Designing a nanobody against a Ruminiclostridium acyl carrier-related protein

The target is a peptide maturation system acyl carrier-related protein from Ruminiclostridium: MEHIENRLDDIFKKRFGIEMSPIKEAVRDKKLLGQEFGMPPRDLLYLFFDVEEKFSIKIPQEAVASGEFSTYDGICKIIDNELRNE

The starting binder is a nanobody, numbered sequentially along its chain: EVKLVESGGGLVQPGGSLRLSCAASGSPIRKFIMGWYRQTPGKQRDLVADISRLGNTLYGDSVKGRFTISRDNTKNTVYLQMNSLKPEDTAVYYCYGYRSYTLEYWGQGTQVTVSS

Folding the sequences together gives this model.
């Protein structure tokens, strides 16, 4: 998880200007579109494509449809599963 | 399973260069995120660099612009080119390979010492 988190945190920093490290424990299970981040829906789309590019994975549509791609922890789980399954 | 062996460490003067190698055996590294951490005694380990399966790189802030990670899947090896070395780069450098929480492997480390 540390390796996934390092790369994911870099995406948040470079794409959105968000430093995850100091806030991570408070927000890792919260909805990204909720008040903690205030992320607009289009930014979640940018995050989706950056995750696919930076991790070299394909995120399954069912993971998005099921709502897993909605929290920091959910995204980490998706990445871990996809690295394992390739 | 996967065994990682680092080489290329040693003593070098400030401003010098070293190239670390991480040779993998047991499985192809093609599907792994590969990378390097470093640790000095009494401190938390720091990310140095890692590289995705398709070559996307991530660097720690303190090494960006000076270090370059690369992979050669045909040789099952990852490299770290370290230029413009500083005394603060002195550490044990660990290679790692990651594919999932159950498929994570670490080398035993190689010492890099930057001193005049």
């Amino acid at each position: 998880m540390e390796h996934i988190e390092n790369r994911l945190d870099d995406i948040f920093k470079k794409r959105f200007g968000i430093e995850m490290s100091p806030i991570k424990e408070a927000v890792r299970d919260k909805k990204l579109l909720g008040q903690e981040f205030g992320m607009p829906p289009r930014d979640l789309l940018y995050l989706f494509f950056d995750v696919e590019e930076k991790f070299s994975i394909k995120i399954p549509q069912e993971a998005v449809a099921s709502g897993e791609f909605s929290t920091y922890d959910g995204i980490c789980k998706i990445i871990d599963n996809e690295l394992r399954n390739e | 399973e996967v065994k990682l062996v680092e080489s290329g460490g040693g003593l070098v003067q400030p401003g010098g260069s070293l190239r670390l190698s991480c040779a993998a055996s047991g499985s192809p590294i093609r599907k792994f995120i590969m990378g390097w951490y470093r640790q000095t005694p009494g401190k938390q380990r720091d990310l140095v660099a890692d590289i995705s399966r398709l070559g996307n790189t991530l660097y720690g802030d303190s090494v960006k612009g000076r270090f370059t990670i690369s992979r050669d899947n045909t040789k099952n090896t990852v490299y770290l080119q370290m230029n413009s070395l500083k005394p603060e780069d002195t550490a044990v450098y660990y290679c790692y390979g990651y594919r999932s929480y159950t498929l994570e492997y670490w080398g035993q480390g190689t010492q890099v010492t930057v001193s005049s």

All structures here are computer models of the binder with its target, and every binding outcome is a prediction drawn from them.

The first round models S to G at position 100, in the binder's CDR3 loop, and the swap appears to enhance binding. S100 rests against the target's R84, whereas glycine only grazes the target's D80, L83 and R84. Some contacts made by the binder's D50 and R53 also disappear, so the contacts do not explain the gain. Glycine may let the loop bend more comfortably. G100 is carried forward.

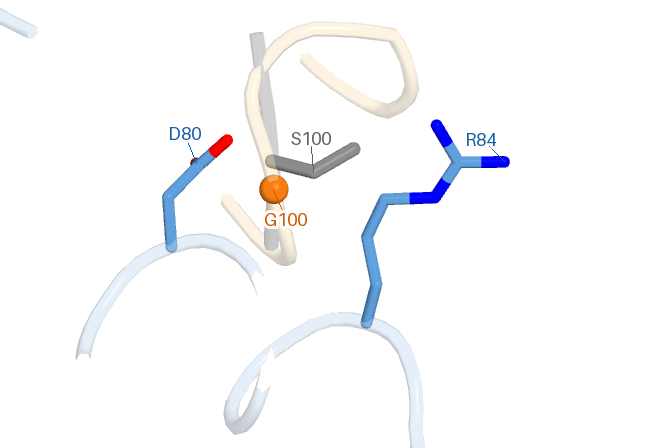
S to G at position 100 near the target's D80 and R84, with the old side chain gray, the new one orange and target residues blue. The close-ups each come from a single predicted structure, whose polar contacts are dashed; the text goes by what most predictions agree on, which may be fewer bonds.

Introduced into CDR2, L to Q at position 58 is a predicted setback. The leucine lies across N6, R7 and D10 of a target helix, but glutamine keeps only the contact with R7. A branched, nonpolar side chain probably covers this surface better, since even polar residues offer carbon atoms to lean on. The binder keeps L58.

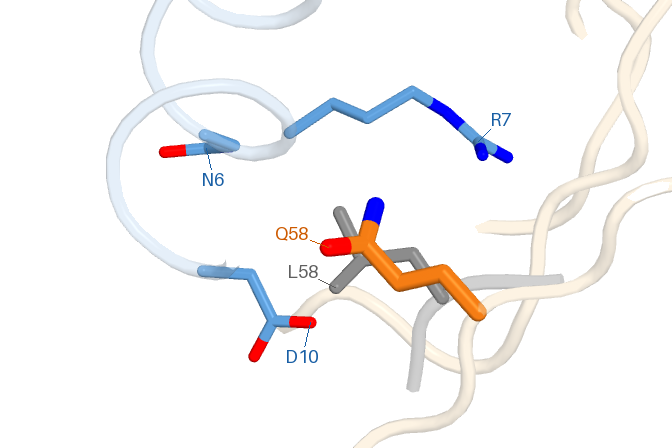
L to Q at position 58, beside the target's N6, R7 and D10.

Judged against the best design so far, R to H at position 53 confers essentially no change in predicted binding. Both CDR2 residues hydrogen-bond to the backbone of the target's S56, and histidine also leans against that serine. Preserving the bond may be why the swap is tolerated. It is not adopted.

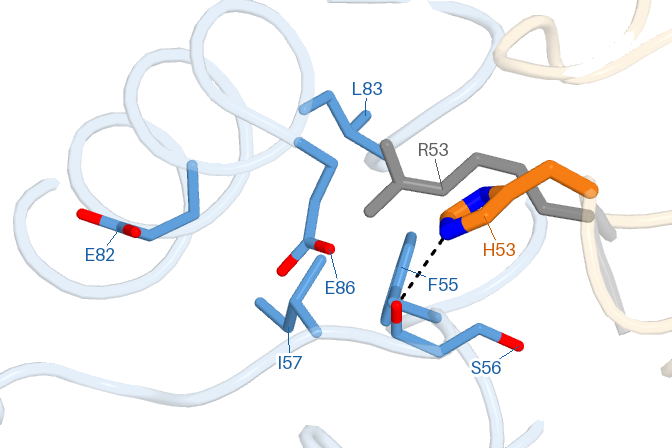
R to H at position 53, with the target's S56, L83, E86 and their neighbors.

The sequence containing Y to L at position 101 is expected to bind about as tightly as the best design so far. Either CDR3 residue touches the target's D80 and hydrogen-bonds to it through the binder's backbone, while leucine also reaches the target's M1. A backbone bond needs no particular side chain, which suggests why the ring is dispensable. Y101 stays for now.

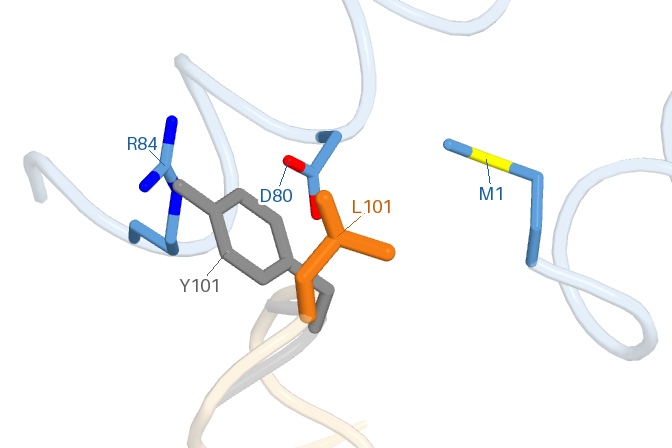
Y to L at position 101, near the target's M1, D80 and R84.

The next round models Y to F at position 96, Y to K at position 98 and R to G at position 99, which together appear to impair binding severely. Before these CDR3 swaps, Y96 touches the target's H3, R99 makes only glancing contact, and Y98 sits against the target's H3, I4 and L83 while hydrogen-bonding to D80. The variant has no reliable placement on the target. Putting a charge against nonpolar I4 and L83 is a plausible cause, but no swap is isolated and none is kept.

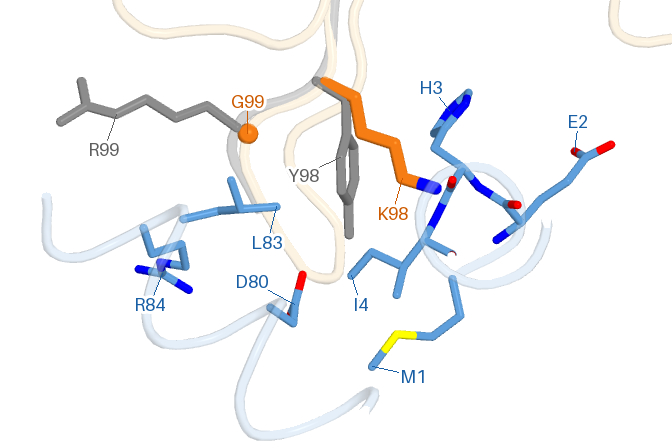
Y to K at position 98 and R to G at position 99, overlaid on the earlier pose near the target's H3, I4, D80, L83 and R84.

In CDR2, I to L at position 51 is a setback for predicted binding. Both residues merely brush the target's R7, so the contacts offer no explanation. Isoleucine branches closer to the backbone and may better support the neighboring binder residues D50 and S52, which do engage the target. I51 is retained.

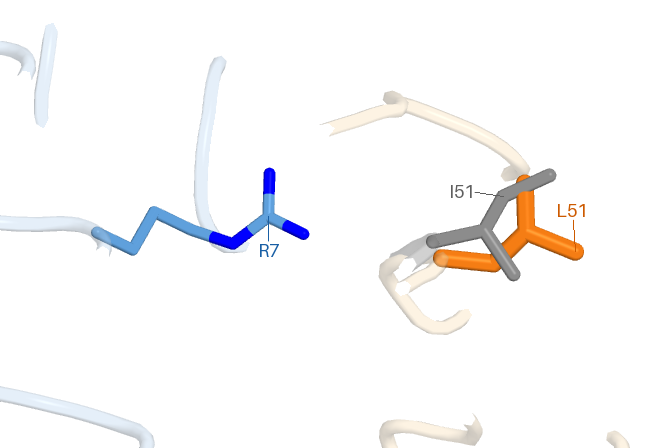
I to L at position 51, near the target's R7.

Against the best design so far, R to I at position 53, N to D at position 56 and Y to R at position 96 confer greatly diminished binding in the model. No dependable complex emerges. Isoleucine cannot supply the side-chain hydrogen bond that R53 makes to the target's S56. The binder's N56 bonds to the target's R7 and the backbone of E53, where a negative charge might be unwelcome, and arginine at 96 would bring a positive charge beside the target's H3. Any of these could contribute, and all are dropped.

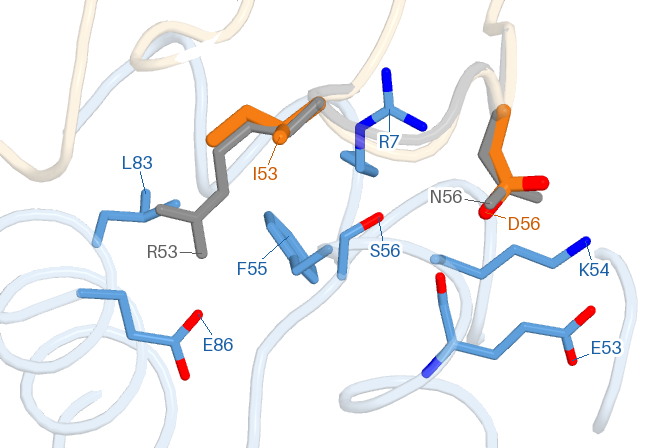
N to D at position 56 and R to I at position 53, overlaid on the earlier pose near the target's R7, E53, K54 and S56.

The sequence containing N to D at position 56, Y to D at position 98, G to S at position 100 and Y to R at position 101 is predicted to bind far more loosely. Its position on the target is uncertain. Aspartate at 98 would remove the ring from the target's I4 and L83 and place an acid near the target's acidic D80, while serine undoes the earlier gain. The separate costs are unknown, and the set is discarded.

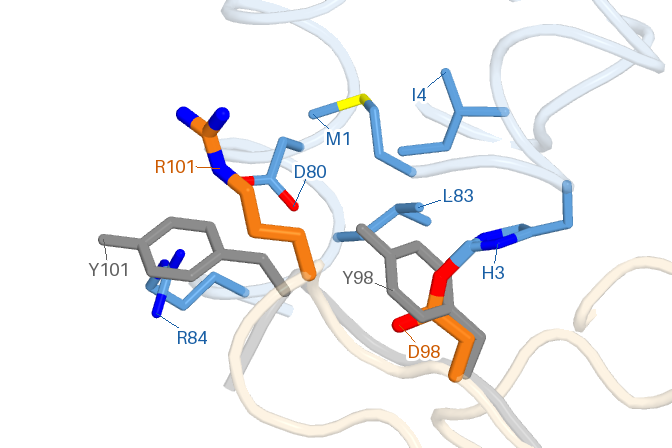
Y to D at position 98 and Y to R at position 101, near the target's H3, I4, D80, L83 and R84.

Modeled next are R to M at position 53, Y to S at position 96 and R to Y at position 99, and they appear to impair binding severely. Methionine gives up the polar group that bonds to the target's S56, serine offers little bulk to the target's H3, and tyrosine puts a rigid ring near the target's C-terminus. With no trustworthy complex to inspect, these remain possible reasons only. Nothing is carried forward.

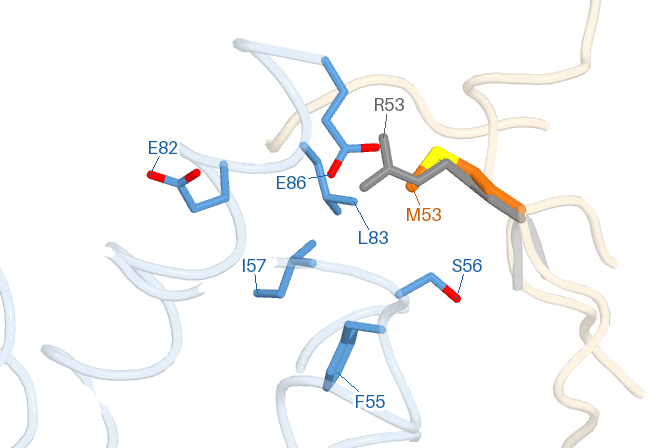
R to M at position 53, with the target's S56, L83, E86 and their neighbors.

Introduced alone, Y to L at position 98 is a major predicted setback. The tyrosine spans the target's H3, I4 and L83 and bonds to D80, but with leucine the model finds no convincing way to seat the binder. This isolates position 98 as sensitive. Nonpolar character is apparently not enough, and the site seems to need the breadth and flat shape of a ring. Y98 remains.

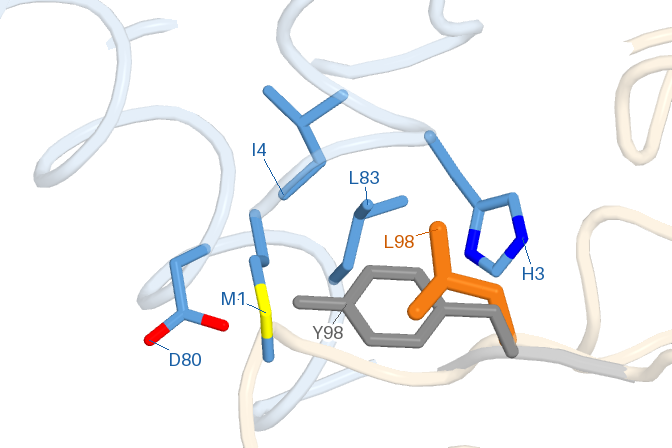
Y to L at position 98, among the target's M1, H3, I4, D80 and L83.

Judged against the best design so far, S to T at position 52, N to Y at position 56, Y to H at position 98 and Y to E at position 101 confer weaker predicted binding. In CDR2, T52 keeps the hydrogen bond to the target's S56 and adds contact with R7 and F55, while Y56 lies along the target's E53 and K54. In CDR3, however, the smaller ring of H98 retains only the target's H3, and E101 brings a negative charge close to the target's D80. The CDR3 costs may outweigh any CDR2 benefit. All four swaps are set aside.

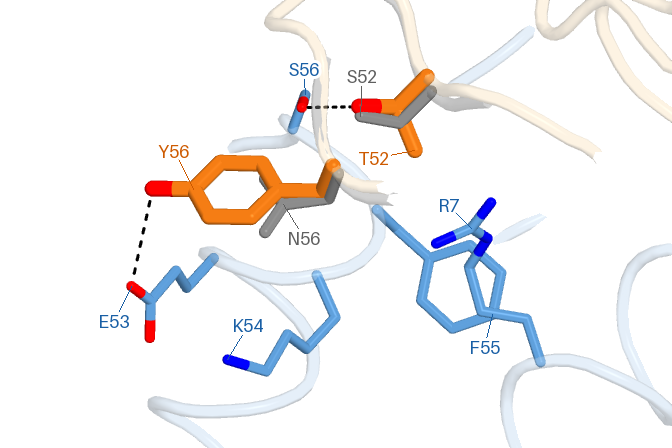
N to Y at position 56 and S to T at position 52, beside the target's R7, E53, K54, F55 and S56.

The sequence containing D to E at position 50, T to I at position 57, R to Q at position 99 and Y to F at position 101 is expected to bind much more loosely. It yields no reliable complex. The binder's D50 forms a salt bridge with the target's R7, and a longer acid might misalign that pair. T57 and R99 have only faint contacts, and position 101 has already tolerated leucine. That makes position 50 a suspect, though an unproven one, and the swaps are not kept.

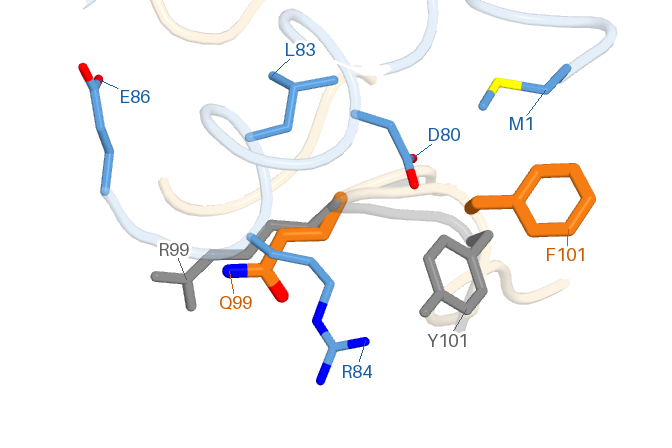
Y to F at position 101 and R to Q at position 99, overlaid on the earlier pose near the target's M1, D80, L83, R84 and E86.

The following round models R to K at position 99, which appears to enhance binding. Arginine only skims the target's L83, R84 and E86, whereas lysine hydrogen-bonds to the backbone of L83 and R84. These residues lie at the end of a helix, where exposed carbonyl oxygens can welcome a positive group, and lysine's compact tip probably fits them better. The binder's Y101 and L103 also gain contact with the target's R84. K99 joins the best design so far.

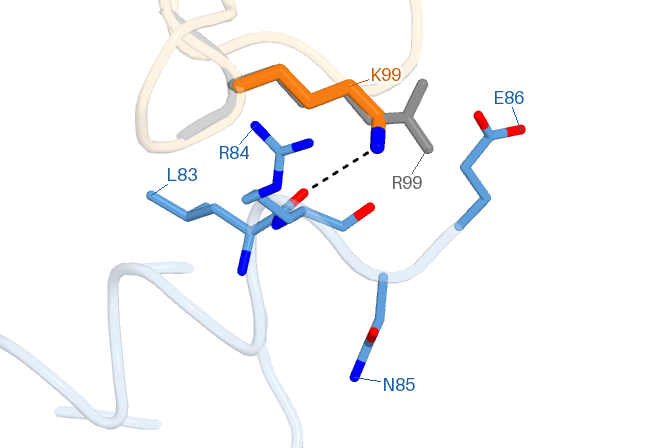
R to K at position 99, beside the target's L83, R84, N85 and E86.

Introduced into CDR1, K to W at position 31 is a large setback for predicted binding. The lysine lies against E86, the target's final residue, and hydrogen-bonds to its backbone. With tryptophan, the binder has no well-defined placement. A flexible, positive side chain likely suits this acidic chain end better than a bulky, neutral ring. K31 stays.

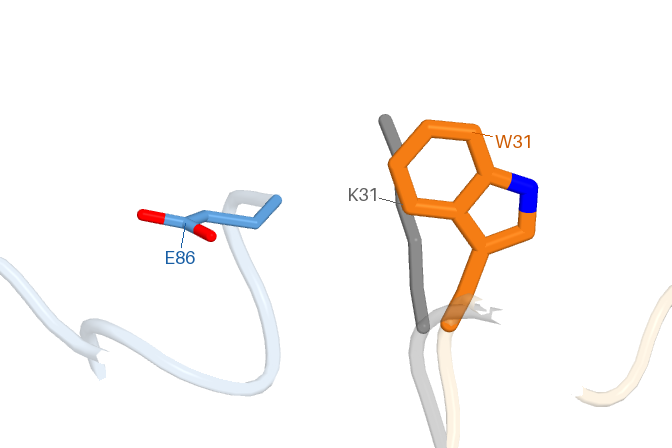
K to W at position 31, near the target's E86.

Compared with the best design so far, L to P at position 58 confers sharply diminished binding in the model. No credible complex is obtained. Proline lacks leucine's reach across the target's N6, R7 and D10, and it may also distort the binder's backbone. Taken with the glutamine result, this suggests that the shape and nonpolar surface of leucine both matter, and it is retained.

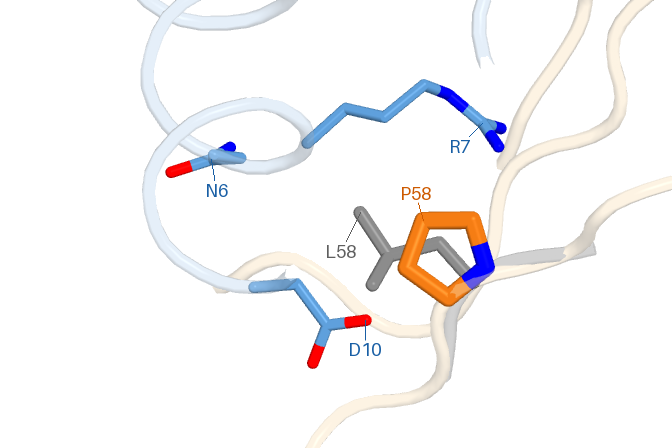
L to P at position 58, overlaid on the earlier pose beside the target's N6, R7 and D10.

The sequence containing I to L at position 33, Y to F at position 98 and Y to K at position 101 is predicted to bind more tightly. In CDR1, position 33 trades contact with the target's L83 for a light touch on H3 and R7. F98 still covers the target's H3, I4 and L83 but cannot bond to D80, suggesting that the ring matters more than the hydroxyl. K101 keeps the backbone bond to the target's D80 and brings a complementary charge, although no salt bridge is seen. The binder's K99 also gains a bond to the backbone of the target's E86. The credit cannot be divided, and all three swaps are carried forward.

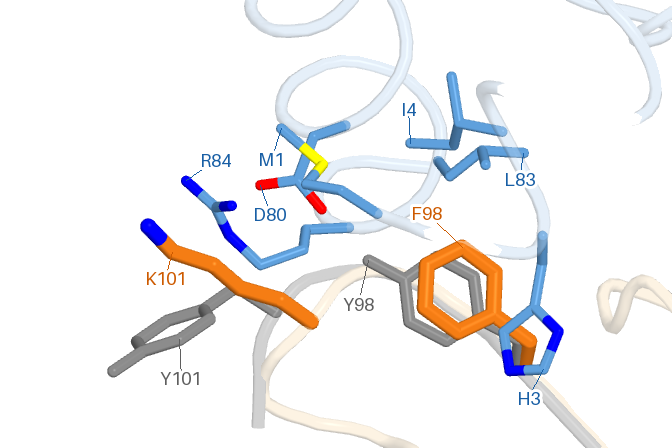
Y to F at position 98 and Y to K at position 101, near the target's H3, I4, D80, L83 and R84.

Modeled together, F to Y at position 32, R to K at position 53, Y to T at position 96 and T to E at position 102 appear to enhance binding. K53 preserves the salt bridge that R53 now makes with the target's E86, but loses the hydrogen bond to S56. T96 still touches the target's H3, so a ring is not required there. Position 32 has no steady target contact with either residue, and position 102 only grazes the target's R84, which glutamate might attract. The binder's N56 gains a hydrogen bond to the target's R7. These modest shifts give no clear explanation, and the four swaps are adopted as a group.

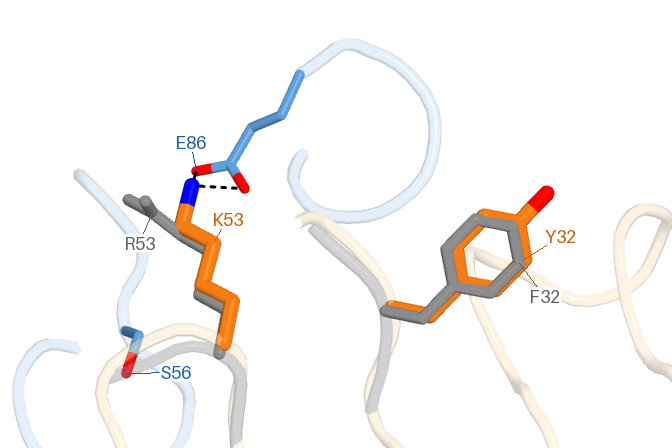
R to K at position 53 and F to Y at position 32, with the target's S56 and E86.

Introduced into this binder, L to T at position 33, K to Y at position 53, F to K at position 98 and K to R at position 99 are a severe predicted setback. The model cannot settle on a bound arrangement. L33 has little contact to lose, but the other swaps remove the charge paired with the target's E86, take the ring away from the target's H3, I4 and L83, and reverse the favorable change at 99. Several losses probably combine, and the variant is discarded.

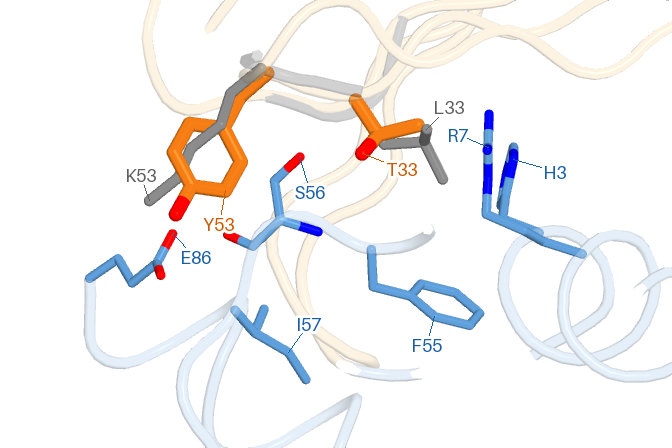
K to Y at position 53 and L to T at position 33, overlaid on the earlier pose near the target's H3, R7, S56 and E86.

The best design overall carries Y32, L33, K53, T96, F98, K99, G100, K101 and E102 in place of the starting residues. It has a confidently modeled interface and is predicted to bind far better than the starting nanobody: EVKLVESGGGLVQPGGSLRLSCAASGSPIRKYLMGWYRQTPGKQRDLVADISKLGNTLYGDSVKGRFTISRDNTKNTVYLQMNSLKPEDTAVYYCTGFKGKELEYWGQGTQVTVSS

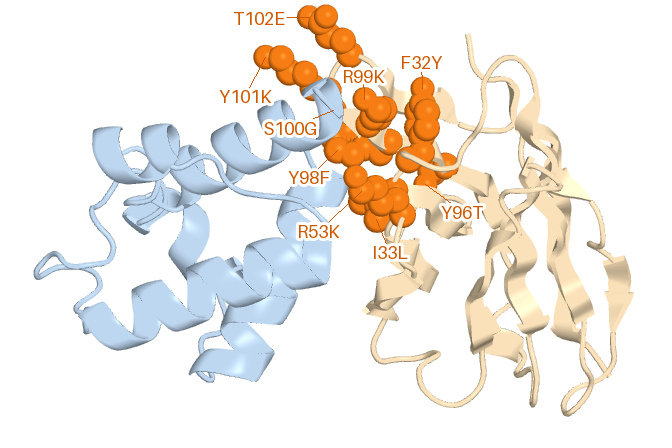
The whole final complex, with the target pale blue, the binder pale orange and side chains that differ from the start shown as orange spheres.

For this target, the predictions favor a six-membered aromatic ring at binder position 98, covering the target's H3, I4 and L83. They also favor lysines around the target's C-terminus: K31 against E86, K53 in a salt bridge with it, and K99 bonding to the backbone of L83, R84 and E86. Glycine is preferred to serine at 100. Position 101 meets the target's D80 through its backbone and accepts tyrosine, leucine or lysine, while threonine can serve at 96.

Along the target's first helix, the predictions favor keeping L58 across N6, R7 and D10, supported by I51 nearby. The binder's D50 and N56 hold the target's R7, and S52 bonds to the target's S56. The binder's framework contributes too, with Y37 and L47 at the target's N6, and R45 and D61 paired with the target's E2 and K13, although these were never varied.

The clearest things to avoid, each predicted to weaken binding on its own, are leucine at 98 or 51, tryptophan at 31, and glutamine or proline at 58. Charged residues at 98, an acid at 101 and a longer acid at 50 also look unfavorable, but that evidence comes only from combined swaps.